Scientist: At the heart of this site is a helix-borne phenylalanine with more aromatic rings around it. The target is a DUF2267 domain-containing protein from Cyanophyceae: MADPQELSAQFLTREESIKVDAALLTSQDKFVTRLALYALKSLKQIAQETGAPIENITPQQLSAWIEKDETFKQEIENDATFEDFFTRLVISSLNPLKQVSQAANLPIEDLTVEQVIAWFEKQAKLK

The starting minibinder is: HYDPEFLRLMREVEELEAEEDGLPGKYTEEDGDIIEMLLDAAYGADGLYENANYAKKKEMYKPAAKFVRIYNRLVRRAQ

Predicted structure:
């Protein structure tokens, strides 16, 4: 898991944020891309901690992991509906990650930040 | 076709956040579009589909708006 202070200062690492900002995406598409990258990072960490493949991670496991995330801890502790919303939002990011996985012919666990960003850039051009 | 109920909810959230934080918060039209997109993603059938439950989206508007405010603070501060 990344340094708690680093996570509380940024949604993604600085390097990840720079890569997203350089992408040929609208502001809204950058929002969705960051969310997908956060979900990828979170799912990889849960899989590592539990020994389970990403496909077997439950919403309950994700919710428990999110409760430990220092970036949103205050909002989660103060607002149970925020936790429900955020958990479901992260789960919804599995759909684009599965599509990136299919396009790259790699399991989700092996996706890179660059591959996720490139996929979103391609979708933006197809609009 | 802007939904007037969501406009009303956005203004209600702005007023509540101003009272709680002591600072006025303002949501742009782009923020509103993102909020609705996130609600569709979270409460639509199996994610990003347009079958979102309208009543649930209204119920969860405040947490979605709160997430967008936090996101904007984190991203804009990151340069």
């Amino acid at each position: 898991m990344a340094d708690p202070q680093e996570l509380s200062a940024q949604f993604l690492t600085r390097e990840e944020s720079i890569k997203v900002d350089a992408a040929l995406l609208t502001s809204q598409d950058k929002f969705v891309t960051r969310l997908a990258l956060y979900a990828l990072k979170s799912l990889k960490q849960i899989a590592q901690e539990t020994g389970a493949p990403i496909e077997n991670i439950t919403p309950q496991q994700l919710s428990a992991w999110i409760e430990k995330d220092e970036t949103f801890k205050q909002e989660i502790e103060n607002d149970a509906t925020f936790e429900d919303f955020f958990t479901r939002l992260v789960i919804s990011s599995l759909n684009p990650l599965k599509q990136v996985s299919q396009a790259a012919n790699l399991p989700i666990e092996d996706l890179t930040v660059e591959q996720v960003i490139a996929w979103f850039e391609k979708q933006a051009k197809l609009k | 076709h802007y939904d007037p109920e969501f406009l009303r909810l956005m203004r209600e959230v702005e007023e509540l956040e101003a009272e709680e934080d002591g600072l006025p918060g303002k949501y742009t039209e782009e923020d509103g579009d993102i909020i609705e997109m996130l609600l569709d993603a979270a409460y639509g059938a199996d994610g990003l589909y347009e079958n979102a439950n309208y009543a649930k989206k209204k119920e969860m508007y405040k947490p979605a708006a709160k997430f967008v405010r936090i996101y904007n603070r984190l991203v804009r501060r990151a340069q």

Colleague: All structures and binding effects here come from prediction, not laboratory measurement. That phenylalanine is the target's F85, which faces binder helices 2 and 3. Substitutions are always in the binder, and we compare each variant with the reference, the best design so far.

Scientist: Take A64->K + F67->W. A64 touches target F85, and F67 nestles among target F11, F31, F72, F82, F85, F86 and L89. Is predicted binding increased, decreased or unchanged?

Colleague: Greatly decreased. The binder has no reliable placement. Extra bulk and a charge may both suit this oily patch poorly.

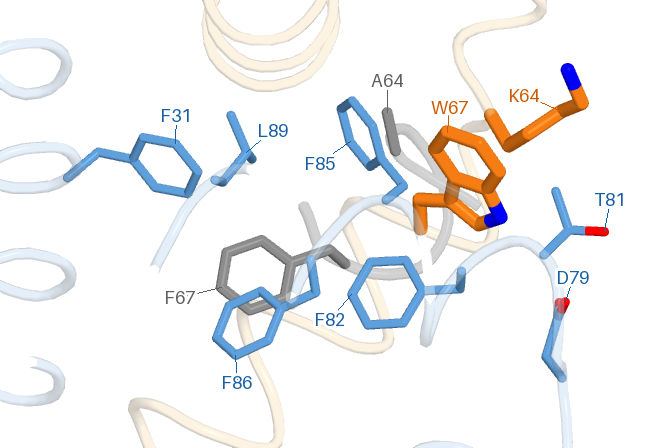
F67->W and A64->K near target F31, F82 and F85, with old side chains gray, new ones orange and target residues blue. These views use one predicted model apiece and draw its polar contacts as dashes; the discussion ignores those that don't recur across predictions.

Scientist: In I34->M + M37->L + K66->L + F67->N, I34 meets target F31, M37 meets Q28 and V32, K66 forms a salt bridge with D79, and F67 fills the aromatic cluster. Would the modelled binding be better or worse?

Colleague: Much worse. The pose moves, the bridge disappears, and N67 retains only target F82 and F85. A polar amide among rings is a plausible culprit, though it isn't isolated.

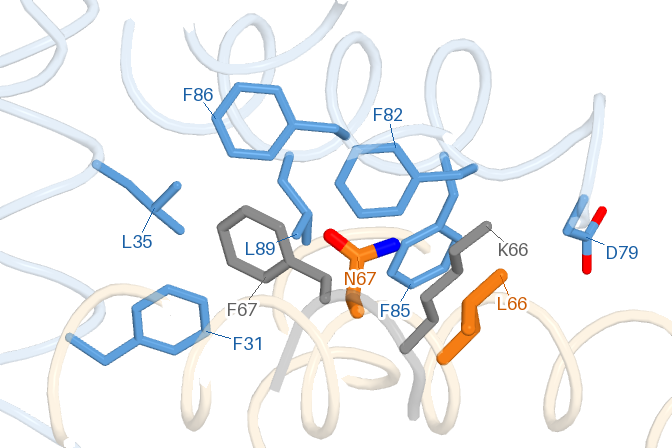
F67->N and K66->L near target D79, F82 and F85.

Scientist: K66->M alone replaces the lysine that pairs with target D79 and lies along E75 and F82. Is the prediction better, worse or the same?

Colleague: Worse. M66 only grazes target E75. Methionine has similar length but no charge, so the salt bridge probably matters.

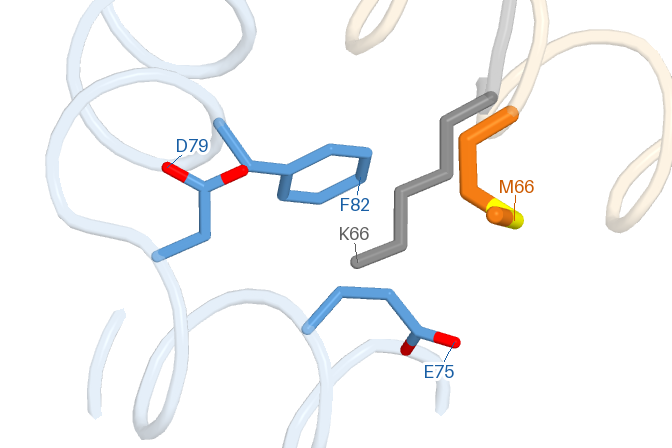
K66->M beside target E75, D79 and F82.

Scientist: A42->R + K66->L + F67->W + Y71->F alters that lysine and the central ring again. A42 touches target F85 and R88, and Y71 hydrogen-bonds to R34. True or false: this is predicted to bind less tightly.

Colleague: True, far less tightly. R42 pairs with target D84 but approaches the like-charged R88. F71 cannot make the hydrogen bond, the D79 bridge goes, and the pose shifts. Any of these could contribute.

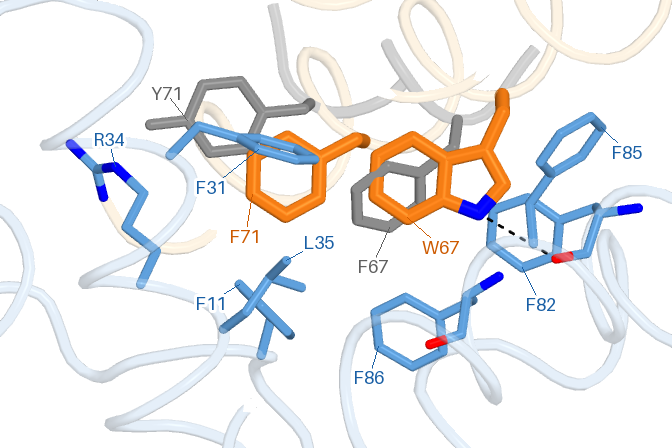
F67->W and Y71->F near target F11, F31 and R34.

Scientist: Consider I34->Y + L48->H + A64->L + Y71->V. I34 touches target F31, A64 touches F85, Y71 lies against F11, F31 and R34, and L48 has no stable partner. Does expected binding get worse or better?

Colleague: Far worse, most likely. No dependable pose emerges. Valine lacks tyrosine's reach and hydroxyl, but I can't assign the blame.

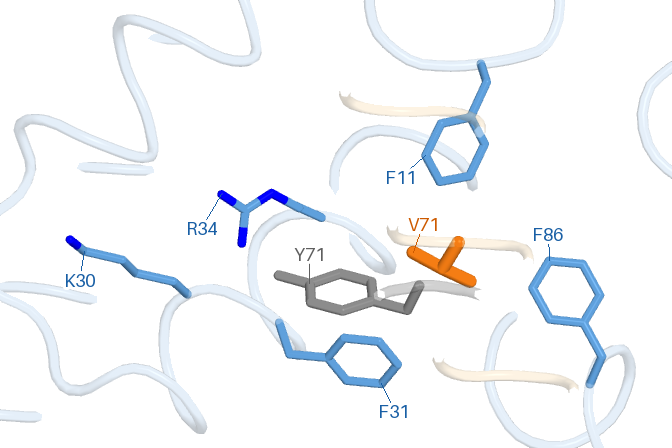
Y71->V near target F11, F31 and R34.

Scientist: Y43->K replaces a ring that rests on target F85 and R88 and hydrogen-bonds to D84. How would you classify the predicted effect on binding?

Colleague: Decreased. K43 merely brushes target R88, the pose moves, and binder L38 and F67 lose F85. The ring probably helps seat the binder.

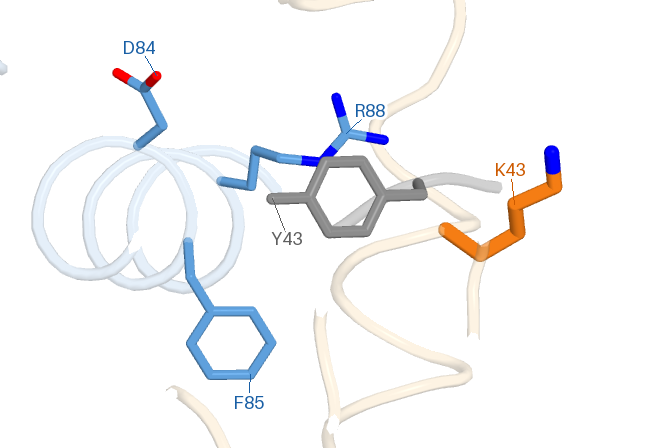
Y43->K beside target D84, F85 and R88.

Scientist: L38 sits against target F31, F85 and L89, while K66 bridges to D79. Would predicted binding be better or worse after L38->F + K66->N?

Colleague: Much worse, with no trustworthy pose. Losing the lysine already hurts by itself, and phenylalanine may additionally crowd the leucine's space.

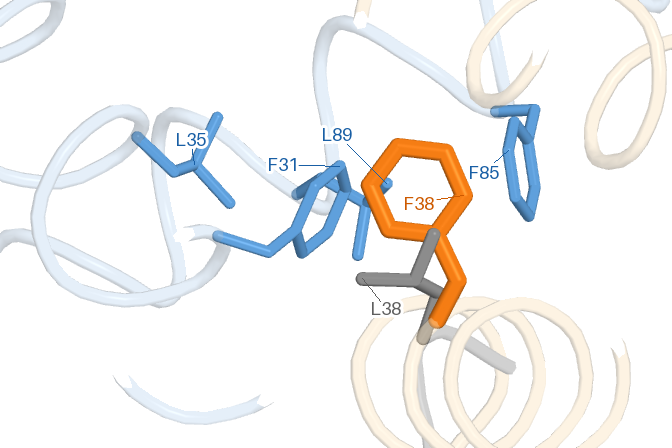
L38->F among target F31, F85 and L89.

Scientist: In A64->M + L74->V, A64 touches target F85, and L74 skims F11 and T71. Better, worse or the same in the prediction?

Colleague: About the same, so the reference stays. M64 still meets target F85, and V74 skims T71. Evidently position 64 can accommodate a larger, flexible side chain.

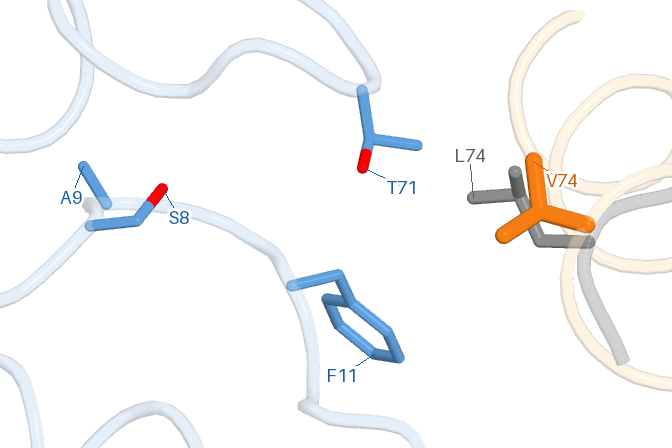
L74->V near target F11 and T71.

Scientist: E50->K changes a loop residue with no lasting target contact. True or false: predicted binding is weaker.

Colleague: False; it is tighter, and this becomes the reference. K50 has no lasting partner either, and binder Y43 even loses its hydrogen bond to target D84. The contacts don't explain the gain.

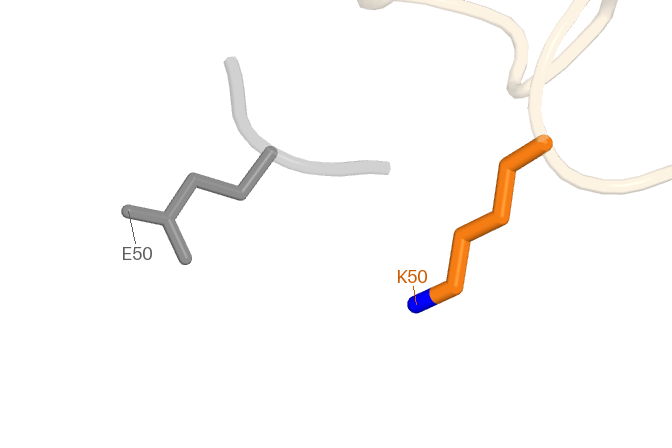
E50->K, with the old binder laid onto the new pose and no target residue close enough to draw.

Scientist: For L48->K + P63->A, L48 now grazes target R88, and P63 lies against T81, F82 and F85. Does modelled binding get worse or better?

Colleague: Better, most likely, and both carry forward. K48 forms a salt bridge with target D84 despite R88 nearby, and binder D46 pairs with R88. A63 keeps proline's partners and may steady the helix. Either substitution could be responsible.

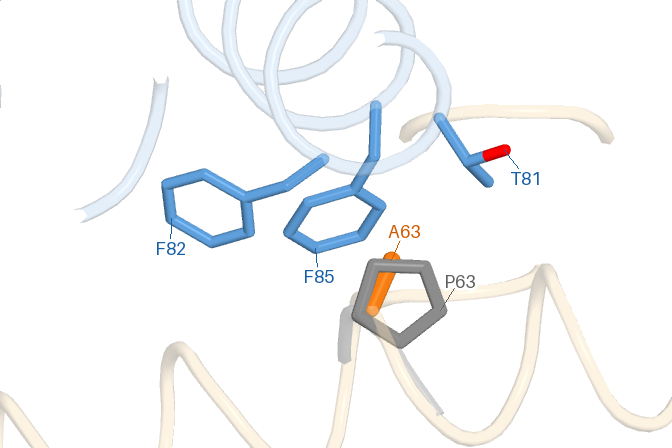
P63->A against target T81, F82 and F85.

Scientist: In H1->S + Y2->L + Y61->I + F67->L, only F67, in the aromatic cluster, has steady target contacts. Is predicted binding increased, decreased or unchanged?

Colleague: Increased, making this the reference. L67 meets target F31, F72, F85 and F86, while binder A42 gains L89 and V68 gains F31. A smaller hydrophobic residue may let the helices settle closer, although the other substitutions could contribute.

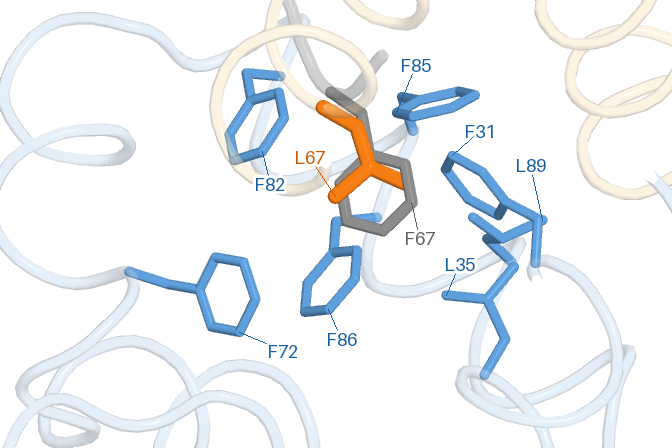
F67->L among target F31, F72, F85 and F86.

Scientist: M37 lies against target Q28 and V32. Would we expect better or worse binding after M37->R?

Colleague: Neither, it should be similar, and we keep methionine. R37 hydrogen-bonds to target Q28, pairs with D29 and still touches V32. Losses elsewhere, including binder L74 against target F11, may offset that.

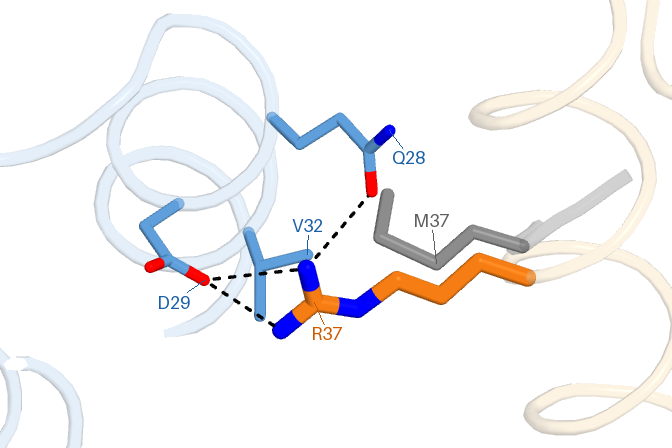
M37->R beside target Q28, D29 and V32.

Scientist: In D40->N + Y49->W + M60->R + I61->Y, M60 grazes target T81 and the others have no steady partners. Is the prediction better, worse or the same?

Colleague: Far worse. The new side chains gain no partners, while binder D46 and K48 lose their salt bridges and A42 its backbone hydrogen bond to target R88. That suggests an indirect disturbance around the loop.

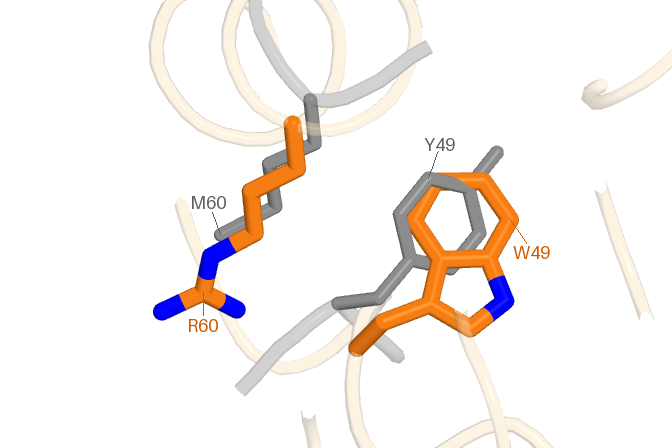
M60->R and Y49->W, with no target residue close enough to draw.

Scientist: For A41->V + M60->L + I70->A + L74->V, A41 skims target L89 and S92, M60 skims T81, I70 meets F72 and E75, and L74 now meets F11. True or false: predicted binding is less tight.

Colleague: True, it is less tight. V41 engages target L89 and S92, but V74 loses F11, and A70 offers its partners less surface. Trimming helix 3 may cost more than is gained, though L74->V also features in an earlier neutral variant.

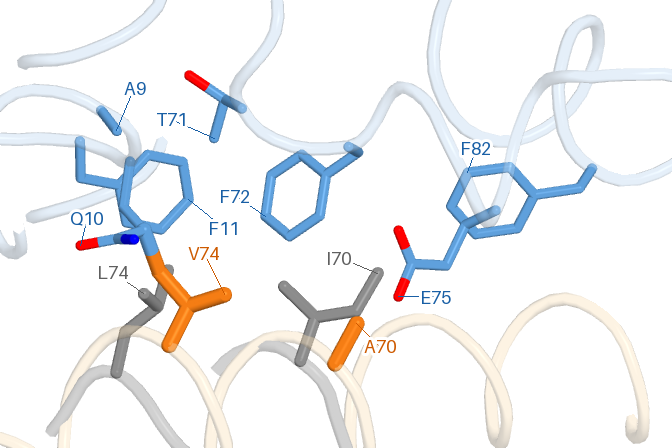
L74->V and I70->A near target F11, F72 and E75.

Scientist: L67->I swaps the leucine touching target F31, F72, F85 and F86 for its isomer. Does computed binding get worse or better?

Colleague: Worse, most likely. I67 trades target F72 for F82, and binder A42 loses L89. Branching nearer the backbone probably fits this pocket less well.

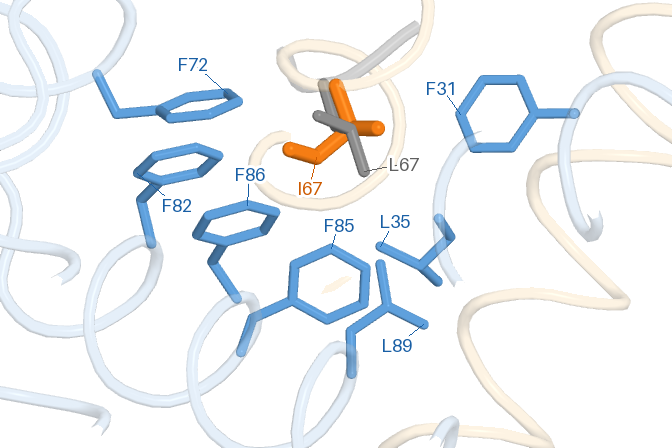
L67->I among target F31, F72, F82 and F85.

Scientist: I34->W replaces a residue lying against target Q28 and F31. How do you classify predicted binding?

Colleague: Decreased. W34 also reaches target S27, but binder E30 loses its hydrogen bond there, and V68 loses F31. The large ring may nudge its neighbours away.

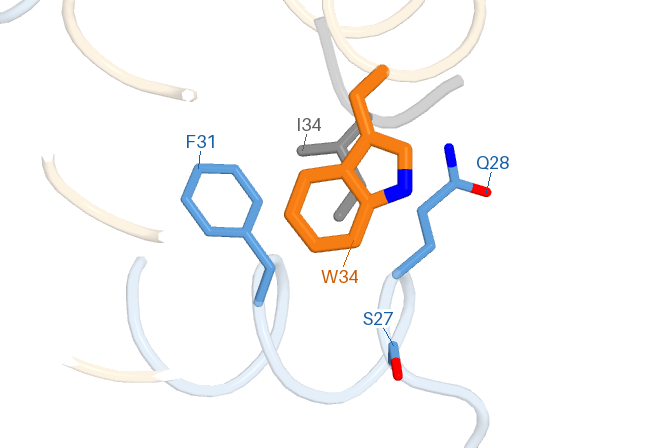
I34->W beside target S27, Q28 and F31.

Scientist: Which design is best overall?

Colleague: The one carrying H1->S + Y2->L + L48->K + E50->K + Y61->I + P63->A + F67->L. It is predicted to bind far better than the start, with a confidently modelled interface: SLDPEFLRLMREVEELEAEEDGLPGKYTEEDGDIIEMLLDAAYGADGKYKNANYAKKKEMIKAAAKLVRIYNRLVRRAQ

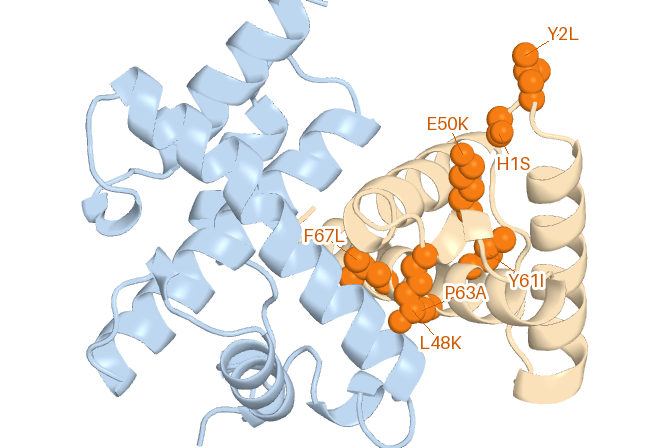
The final complex, with the target pale blue, the binder pale orange and side chains that differ from the start as orange spheres.

Scientist: What does this target want from a binder?

Colleague: The predictions favor a closely fitted hydrophobic face against the target's phenylalanines: binder I34, L38 and L67, with small residues at 42 and 63, and I70 and L74 extending the patch. Around it they favor binder Y43 on target F85 and R88, Y71 reaching R34, and K66 paired with D79. The best design also pairs binder D46 with target R88 and K48 with D84, and has K50 for unclear reasons. They argue against tryptophan at 34, isoleucine at 67, lysine at 43 and removing the charge at 66. Tryptophan or asparagine at 67 also looks unfavorable, though that evidence comes only from combined substitutions.